# Reading a nanobody interface, swap by swap

The target is the bacterial protein YyaQ.

Target sequence: MNVAANKIGLPSGDEINIVNLKAKPEEIGSLRRIKGIYSAYHMDKEHWISVHLGEIEEALLWELVDESFYLTVKK

Starting nanobody, numbered sequentially along the chain: QVQLQESGGGLVQAGGSLRLSCAASGTSLSDGWFGWYRQAPGKEREFVATINDDGSTSYADSVKGRFTISRDNAKNTVYLQMNSLKPEDTAVYYCAVVAPVSPSSNIYDVYWGQGTQVTVSS

Co-folded model of the target and the binder:
Amino acid sequence: MNVAANKIGLPSGDEINIVNLKAKPEEIGSLRRIKGIYSAYHMDKEHWISVHLGEIEEALLWELVDESFYLTVKK
Amino acid sequence: QVQLQESGGGLVQAGGSLRLSCAASGTSLSDGWFGWYRQAPGKEREFVATINDDGSTSYADSVKGRFTISRDNAKNTVYLQMNSLKPEDTAVYYCAVVAPVSPSSNIYDVYWGQGTQVTVSS
Repeated sequence: MNVAANKIGLPSGDEINIVNLKAKPEEIGSLRRIKGIYSAYHMDKEHWISVHLGEIEEALLWELVDESFYLTVKK
Repeated sequence: QVQLQESGGGLVQAGGSLRLSCAASGTSLSDGWFGWYRQAPGKEREFVATINDDGSTSYADSVKGRFTISRDNAKNTVYLQMNSLKPEDTAVYYCAVVAPVSPSSNIYDVYWGQGTQVTVSS
């Protein structure tokens, strides 16, 4: 199943690649202000974000992946 | 179901070399973004190297010129060649992959290995 951009609030029907990452609930509001970071698609929006792999800056992606790891492993 | 198996760690003298492997099953590596991280005792986890789906690579400054990330899509494996090893490279090394949840899916997930110990003695 392919995700269209308009499923995460963008103005396009183009198919995009996303990754859902766990994030601290208190940070999600500010994270979503960054281009490439959006409300979670089909995941708990209070604990997850959707990251647009075509838009996200690579260094930031790997920082978010690292944090998601901590949050996932820590239970 | 994607599974990662890390190998190639061990004890090596300073100046030596090791090659770490991260073998994936349940997904194709050709669509994945791969990263290596490491964590030394008492320190925060540190980014080491990445290789993207288009083959482009990035390295932490501390390992540039000494470490090389590569992948072999036929074997579904990513490698980290570590040369000129120093005691400060001692850490548990973790493989991470951002890859599609199923073939042709545009939804990706993050998968982590269990870690492999690298110890560099002086």

Every structure and outcome here is a computed prediction, with no experiment behind it.

## 1. Ser58 to Tyr, Tyr108 to Leu

The starting design is our first template. Its Ser58 (CDR2) grazes the target's Glu58. Its Tyr108 (CDR3) rests against the target's Asn17, Val19 and Leu53 and pairs backbones with Ile18. Are these swaps neutral for predicted binding?

Result: No, they are severely detrimental. No reliable bound structure emerges, so we keep the template. Leucine may cover that patch less well than a ring, but either swap could be responsible.

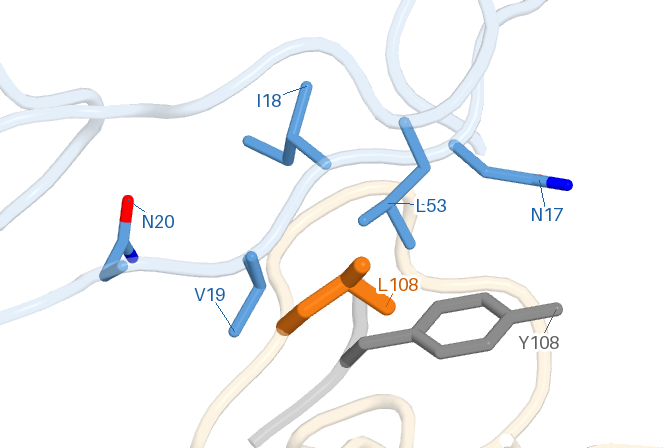
Tyr108 to Leu overlaid on the template's pose, with the old side chain gray, the new one orange, and target residues including Asn17, Val19 and Leu53 blue. Dashes in these pictures mark polar contacts in a single prediction; some don't hold up in repeat predictions, and the text doesn't count them.

## 2. Thr50 to Ser, Ile107 to Leu

Thr50 (CDR2) hydrogen-bonds to the target's Glu58 and leans on Trp62. Ile107 (CDR3) touches the target's Val3 and Tyr41. What is the predicted effect on binding?

Result: Positive, and this becomes the template. Ser50 keeps both contacts and adds a hydrogen bond to Trp62, while Leu107 shifts to the target's Ile18. The binder's Phe47 also reaches Trp62, though its Arg45 loses a salt bridge to the target's Asp66. Shedding threonine's methyl may allow a closer fit, but we cannot divide the credit.

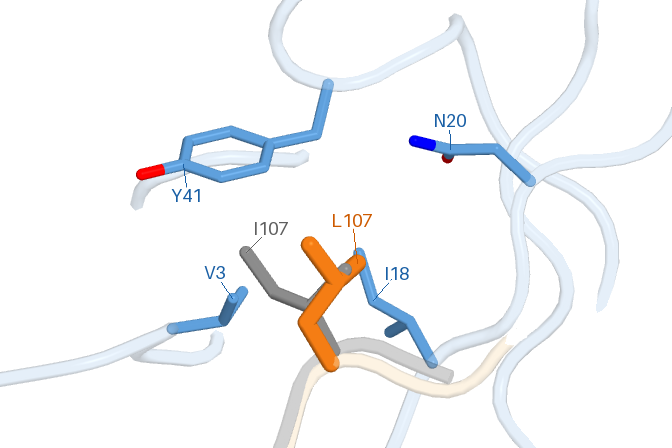
Ile107 to Leu, with the target's Val3, Ile18 and Tyr41.

## 3. Asn106 to Ser

Asn106 (CDR3) lies against the target's Asn2, Val3, Ile16 and Asn17, and hydrogen-bonds to the backbone at Val3, Ile16 and Ile18. Should we expect this swap to boost binding?

Result: Yes, a boost is likely, and we carry it forward. Ser106 keeps those hydrogen bonds, adds bonds to the target's Met1 backbone, and nestles against Glu15 and Asn17. The binder's Arg45 regains its salt bridge. A short hydroxyl side chain probably lets the target's N-terminus draw closer.

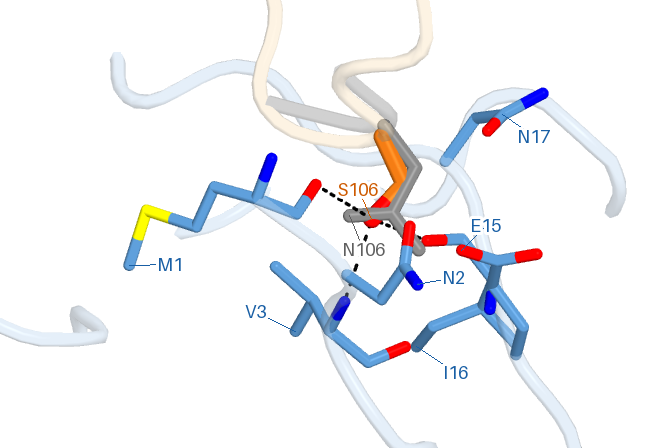
Asn106 to Ser, with target residues including Met1, Val3 and Ile16.

## 4. Trp33 to Glu, Ser105 to Asn

Trp33 (CDR1) sits against the target's Leu53, Leu61 and Trp62. Ser105 (CDR3) hydrogen-bonds to the target's Met1 backbone. Do these swaps reduce predicted binding?

Result: Yes, sharply, and the template stays. The model cannot place the binder with confidence. Glu33 would put negative charge near the target's Glu58, a plausible cause, though Asn105 may contribute.

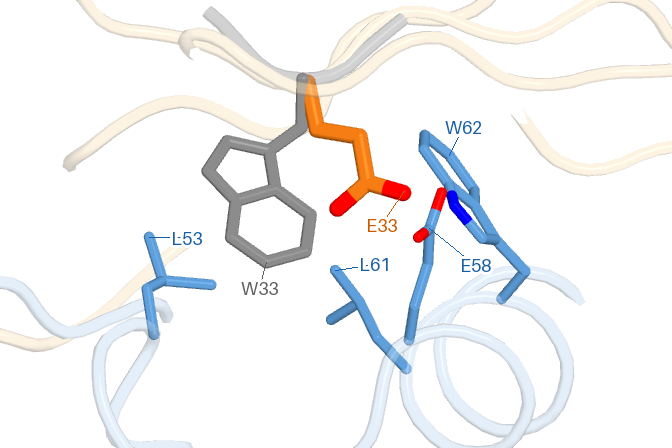
Trp33 to Glu overlaid on the template's pose, with the target's Leu53, Glu58, Leu61 and Trp62.

## 5. Ser106 to Asn, Leu107 to Ile

These swaps restore two starting residues. Ser106 bonds to the target's backbone at Met1, Val3, Ile16 and Ile18, and Leu107 touches Met1 and Ile18. Is the reversal neutral for modelled binding?

Result: No, it is detrimental, and we discard it. Ile107 returns to the target's Val3 and Tyr41. Asn106 gains a bond to the target's Asn2, but binder positions 105 to 107 all release Met1, which likely explains the decline.

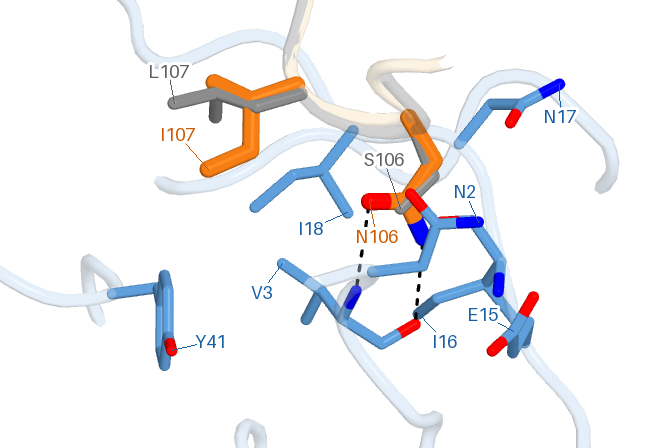
Ser106 to Asn and Leu107 to Ile, with target residues including Asn2, Val3, Ile18 and Tyr41.

## 6. Ser105 to Ile, Val110 to Leu

Ser105 bonds to the target's Met1 backbone, and Val110 (CDR3) touches the target's helix at Val65. What is the predicted effect on binding?

Result: Strongly negative, so the template stands. Leu110 additionally reaches the target's Leu21. Ile105 touches Met1 without bonding to it, and the binder's Leu107 loses Met1. The missing hydroxyl may outweigh the added packing, although neither swap is tested alone.

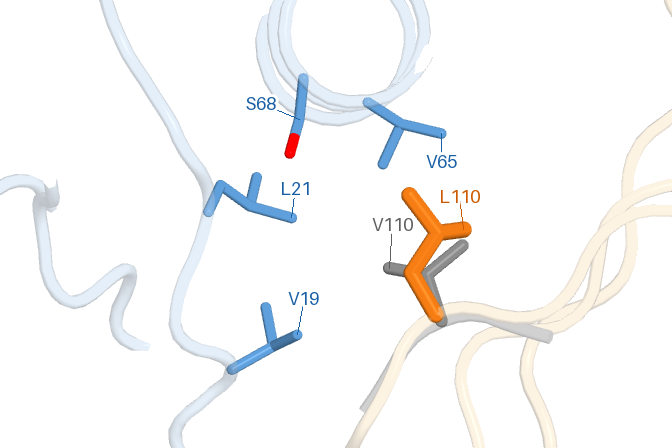
Val110 to Leu, with the target's Val19, Leu21, Val65 and Ser68.

## 7. Phe34 to Tyr

Phe34 (CDR1) only brushes the target's Trp62. Should we expect an added hydroxyl to boost binding?

Result: No, expect essentially no change, and we keep the template. Tyr34 is just as peripheral, so its hydroxyl presumably finds no target partner. The binder's Arg45 loses its salt bridge without evident cost.

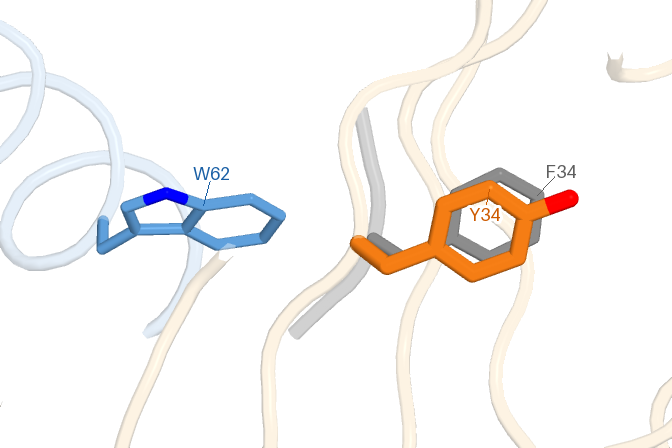
Phe34 to Tyr, with the target's Trp62.

## 8. Ile51 to Gln, Ser105 to Leu

Ile51 (CDR2) has no lasting contact with the target, while Ser105 bonds to the target's Met1 backbone. Do these swaps reduce predicted binding?

Result: Yes, greatly, and neither is kept. Gln51 also stays clear of the target. Leu105 merely rests on Met1, and the binder's Ser106 and Leu107 lose that residue, though Ser106 gains a bond to the target's Asn2. This echoes step 6 and points to the lost hydroxyl, but Gln51 could also disturb the nanobody's fold.

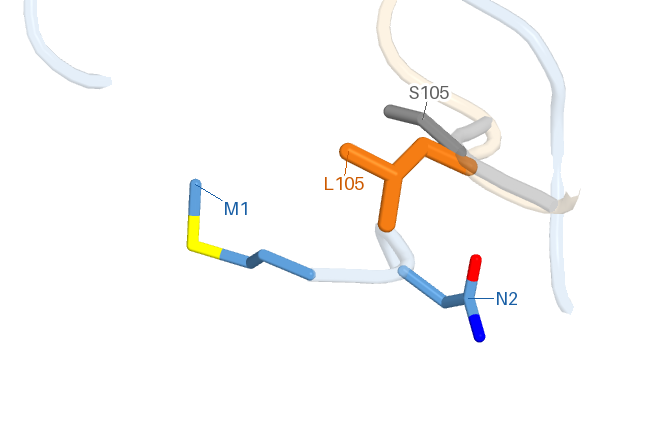
Ser105 to Leu, with the target's Met1 and Asn2.

## 9. Ser106 to Met, Tyr108 to Phe

Ser106's side chain bonds to the target's backbone at Met1, Val3 and Ile16. Tyr108 covers the target's Asn17, Val19 and Leu53. Is this pair neutral for predicted binding?

Result: No, it is detrimental, and the template holds. Phe108 preserves tyrosine's contacts. Met106 retains its backbone pairing but loses the side-chain hydrogen bonds, and the binder's Ser105 lets go of Met1. Position 106 is therefore the likelier cause.

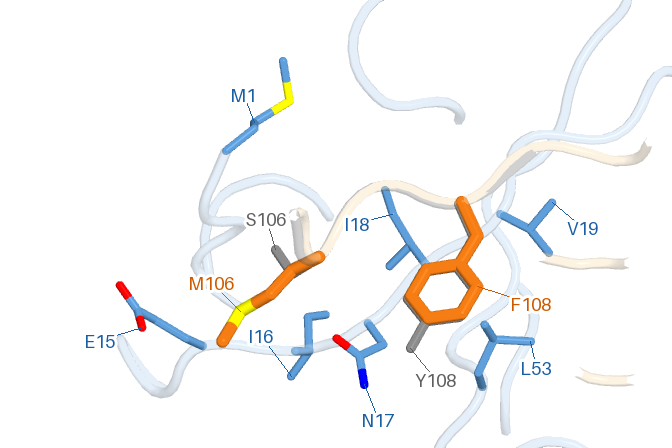
Ser106 to Met and Tyr108 to Phe, with target residues including Met1, Ile16, Val19 and Leu53.

## 10. Trp33 to Arg, Ser58 to Phe

Trp33 contacts the target's Leu53, Leu61 and Trp62, and the binder's Ser58 skims the target's Glu58. What is the modelled effect on binding?

Result: Positive, giving a new template. Arg33 still lies against Leu53 and Trp62, and adds a salt bridge to Glu58 and a hydrogen bond to the Leu53 backbone. Phe58 settles on the target's Ala59, and the binder's Tyr108 gains a hydrogen bond to the target's Asn17. Arginine's long stem and positive tip seem suited to a hydrophobic patch with an acidic edge, though Phe58 may share the credit.

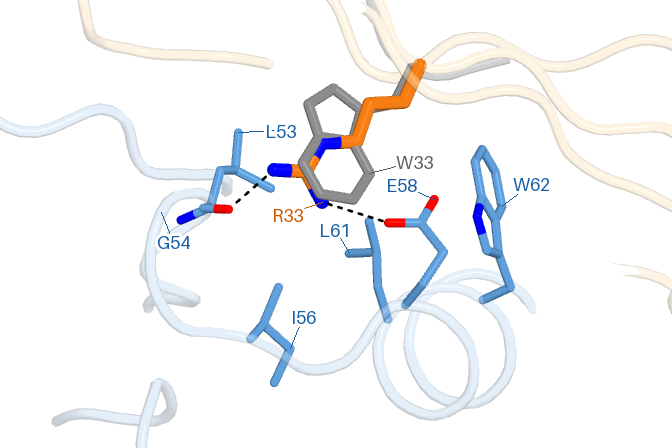
Trp33 to Arg, with target residues including Leu53, Glu58 and Trp62.

## 11. Gly35 to Gln, Ser105 to Arg

Gly35 (CDR1) makes glancing contact with the target's Trp62, and Ser105 bonds to the target's Met1 backbone. Should we expect a boost in binding?

Result: No, expect a steep decline. No dependable complex is predicted, and the template remains. Both swaps put long side chains where small ones sat, so either could crowd the interface.

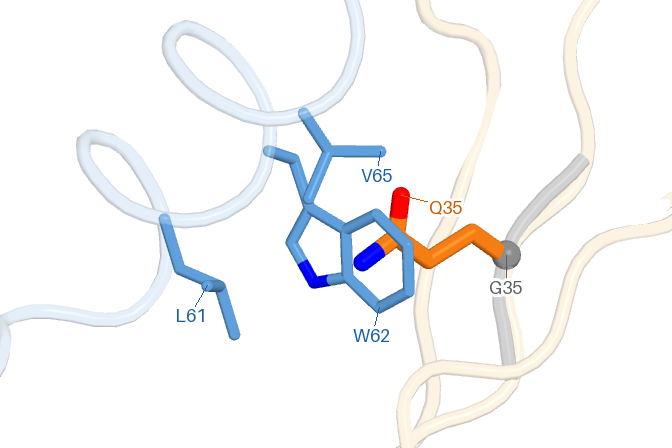
Gly35 to Gln overlaid on the template's pose, with the target's Leu61, Trp62 and Val65.

## 12. Leu107 to Trp, Tyr108 to Leu

Leu107 touches the target's Met1 and Ile18. Tyr108 bonds to the target's Asn17 and Ile18 and covers Val19 and Leu53. Do these swaps reduce predicted binding?

Result: Yes, drastically, so we drop both. The binder's placement becomes uncertain, as it does with Leu108 in step 1. That suggests a ring matters at 108, but bulky Trp107 is also a suspect.

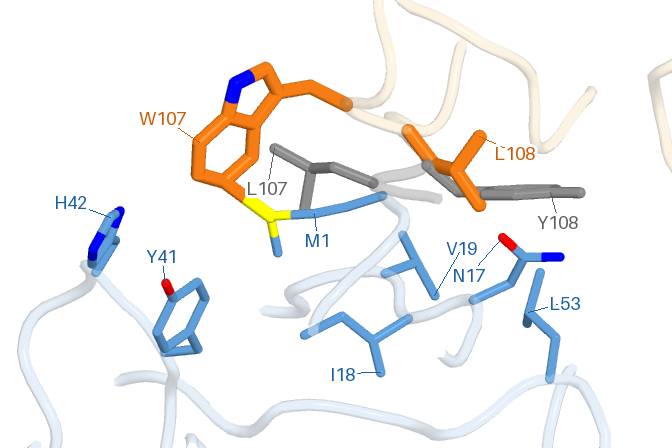
Leu107 to Trp and Tyr108 to Leu, with target residues including Met1, Ile18, Val19 and Leu53.

## 13. Phe34 to Gly

Phe34 has only marginal contact with the target's Trp62. Is removing its side chain neutral for predicted binding?

Result: Yes, about neutral, and the template is unchanged. Gly34 brushes Trp62 too, while the binder's Tyr108 loses its hydrogen bond to the target's Asn17. The ring at 34 apparently contributes little to this interface.

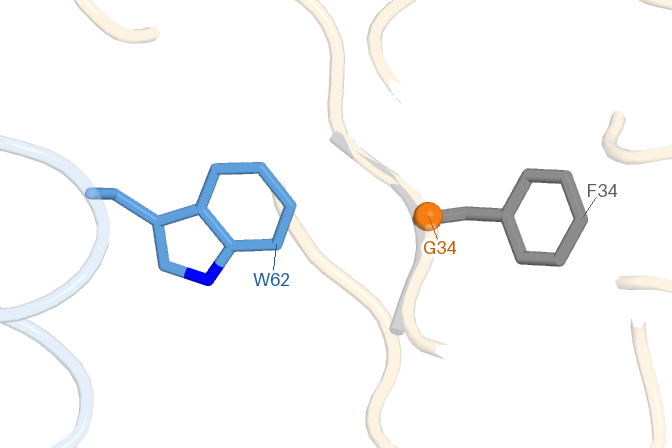
Phe34 to Gly, with the target's Trp62.

## 14. Gly35 to Asn

Gly35 sits at the edge of contact with the target's Trp62. What does this swap do to predicted binding?

Result: Negative, and we keep glycine. Asn35 presses on Trp62, but the binder's Arg33 loses its packing there and Ser50 its hydrogen bond. The new side chain seems to take up room that Trp62 needs.

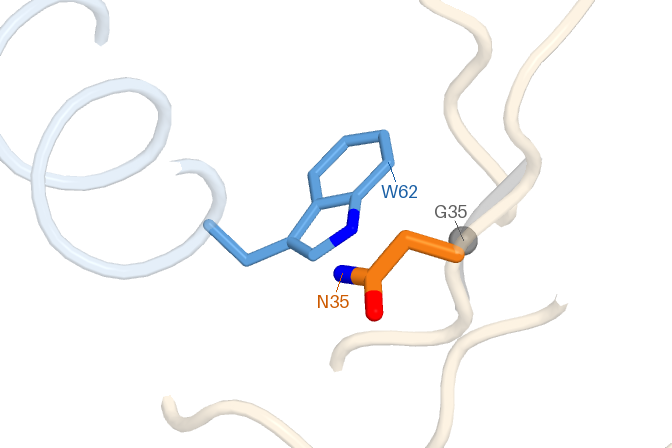
Gly35 to Asn, with the target's Trp62.

## 15. Gly35 to Glu

Gly35, with no side chain, just grazes the target's Trp62. Should we expect glutamate to boost binding?

Result: No, expect a large decline. No credible bound arrangement appears, and the template stays. This swap alone is enough, probably because it adds both bulk and negative charge against a helix carrying the target's Glu58 and Asp66.

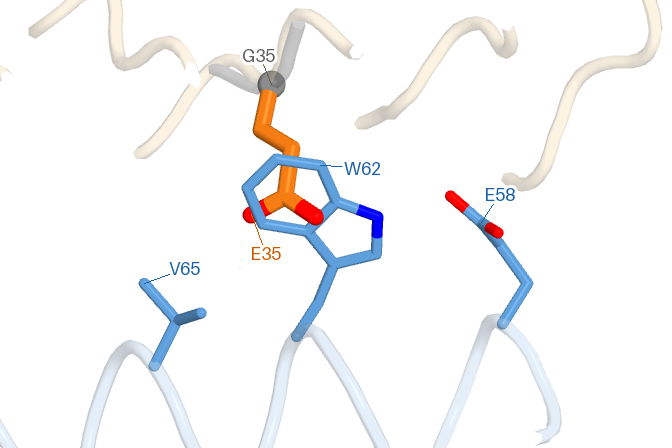
Gly35 to Glu overlaid on the template's pose, with the target's Glu58, Trp62 and Val65.

## 16. Gly35 to Asp, Ser102 to Asn

Gly35 borders the target's Trp62, while Ser102 (CDR3) makes no consistent target contact. Do these swaps reduce modelled binding?

Result: Yes, heavily, and both are set aside. Again the complex cannot be modelled reliably. Steps 14 and 15 make Asp35 the likelier cause, though Asn102 is not tested separately.

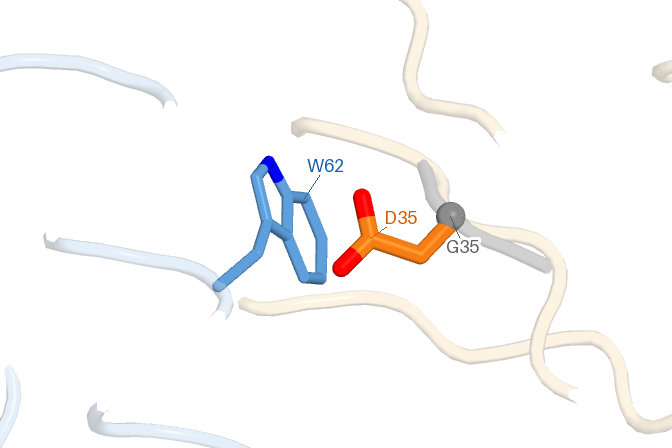
Gly35 to Asp overlaid on the template's pose, with the target's Trp62.

## 17. Phe34 to Gly, Ser104 to Gly

Phe34 skims the target's Trp62, and Ser104 (CDR3) skims the target's Met1 and Asn2. Is this pair neutral for predicted binding?

Result: Yes, roughly neutral, so we retain the template. Both glycines remain peripheral, with Gly104 also brushing the target's Glu15. Neither original side chain appears to carry much of the interface.

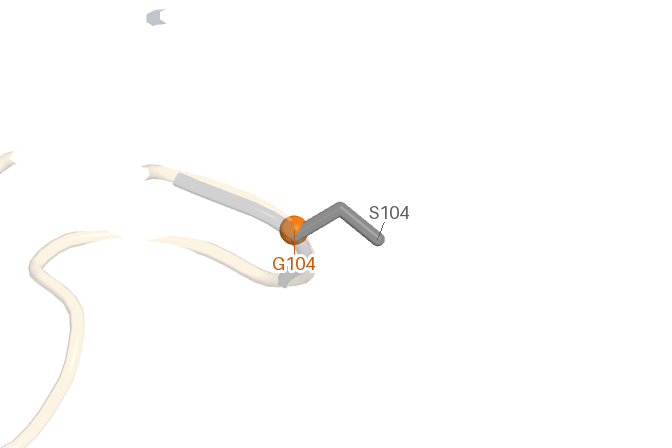
Close-up of Ser104 to Gly, with no target residue near enough to be drawn.

## What YyaQ wants from a binder

The best design is the template from step 10. It carries Trp33 to Arg, Thr50 to Ser, Ser58 to Phe, Asn106 to Ser and Ile107 to Leu. It is predicted to bind far better than the starting design, with a confidently modelled interface.

Final sequence: QVQLQESGGGLVQAGGSLRLSCAASGTSLSDGRFGWYRQAPGKEREFVASINDDGSTFYADSVKGRFTISRDNAKNTVYLQMNSLKPEDTAVYYCAVVAPVSPSSSLYDVYWGQGTQVTVSS

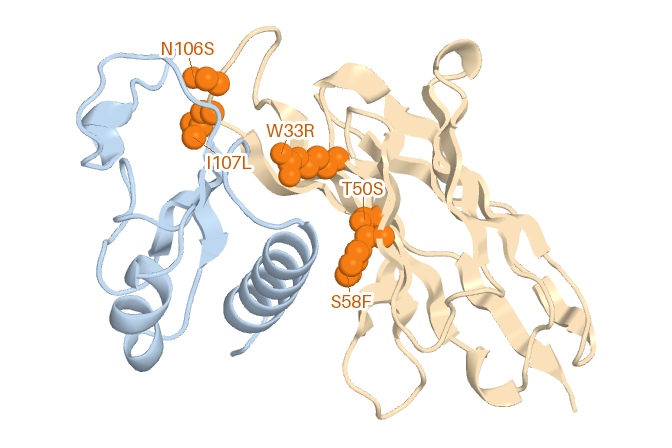
The final complex, with the target pale blue, the binder pale orange, and side chains that differ from the start as orange spheres.

Along the target's N-terminus and residues 15 to 19, the predictions favor hydrogen bonds from CDR3 to the target's backbone. Serine suits binder position 106, and apparently 105, although every replacement there comes with a second swap. Leu107 covers the target's Met1 and Ile18, and an aromatic ring at binder position 108 seems to suit the target's Val19 and Leu53.

Around the target's Trp62 helix, the predictions favor room for that ring and complementary charge beside it. Binder Gly35 leaves the space, Ser50 offers a hydrogen bond, and Phe58 adds packing on the target's Ala59. Binder Arg33 and Arg45 pair with the target's Glu58 and Asp66, respectively. The binder's Tyr37, Phe47, Asn52, Val98 and Trp112 also contact this helix but are never varied, and Val110 is varied only in a pair.

The predictions argue against adding a side chain at binder position 35, placing acids at 33 or 35, giving up the hydroxyls at 105 and 106, or putting leucine at 108. Positions 34 and 104 tolerate the swaps tried, with no predicted gain.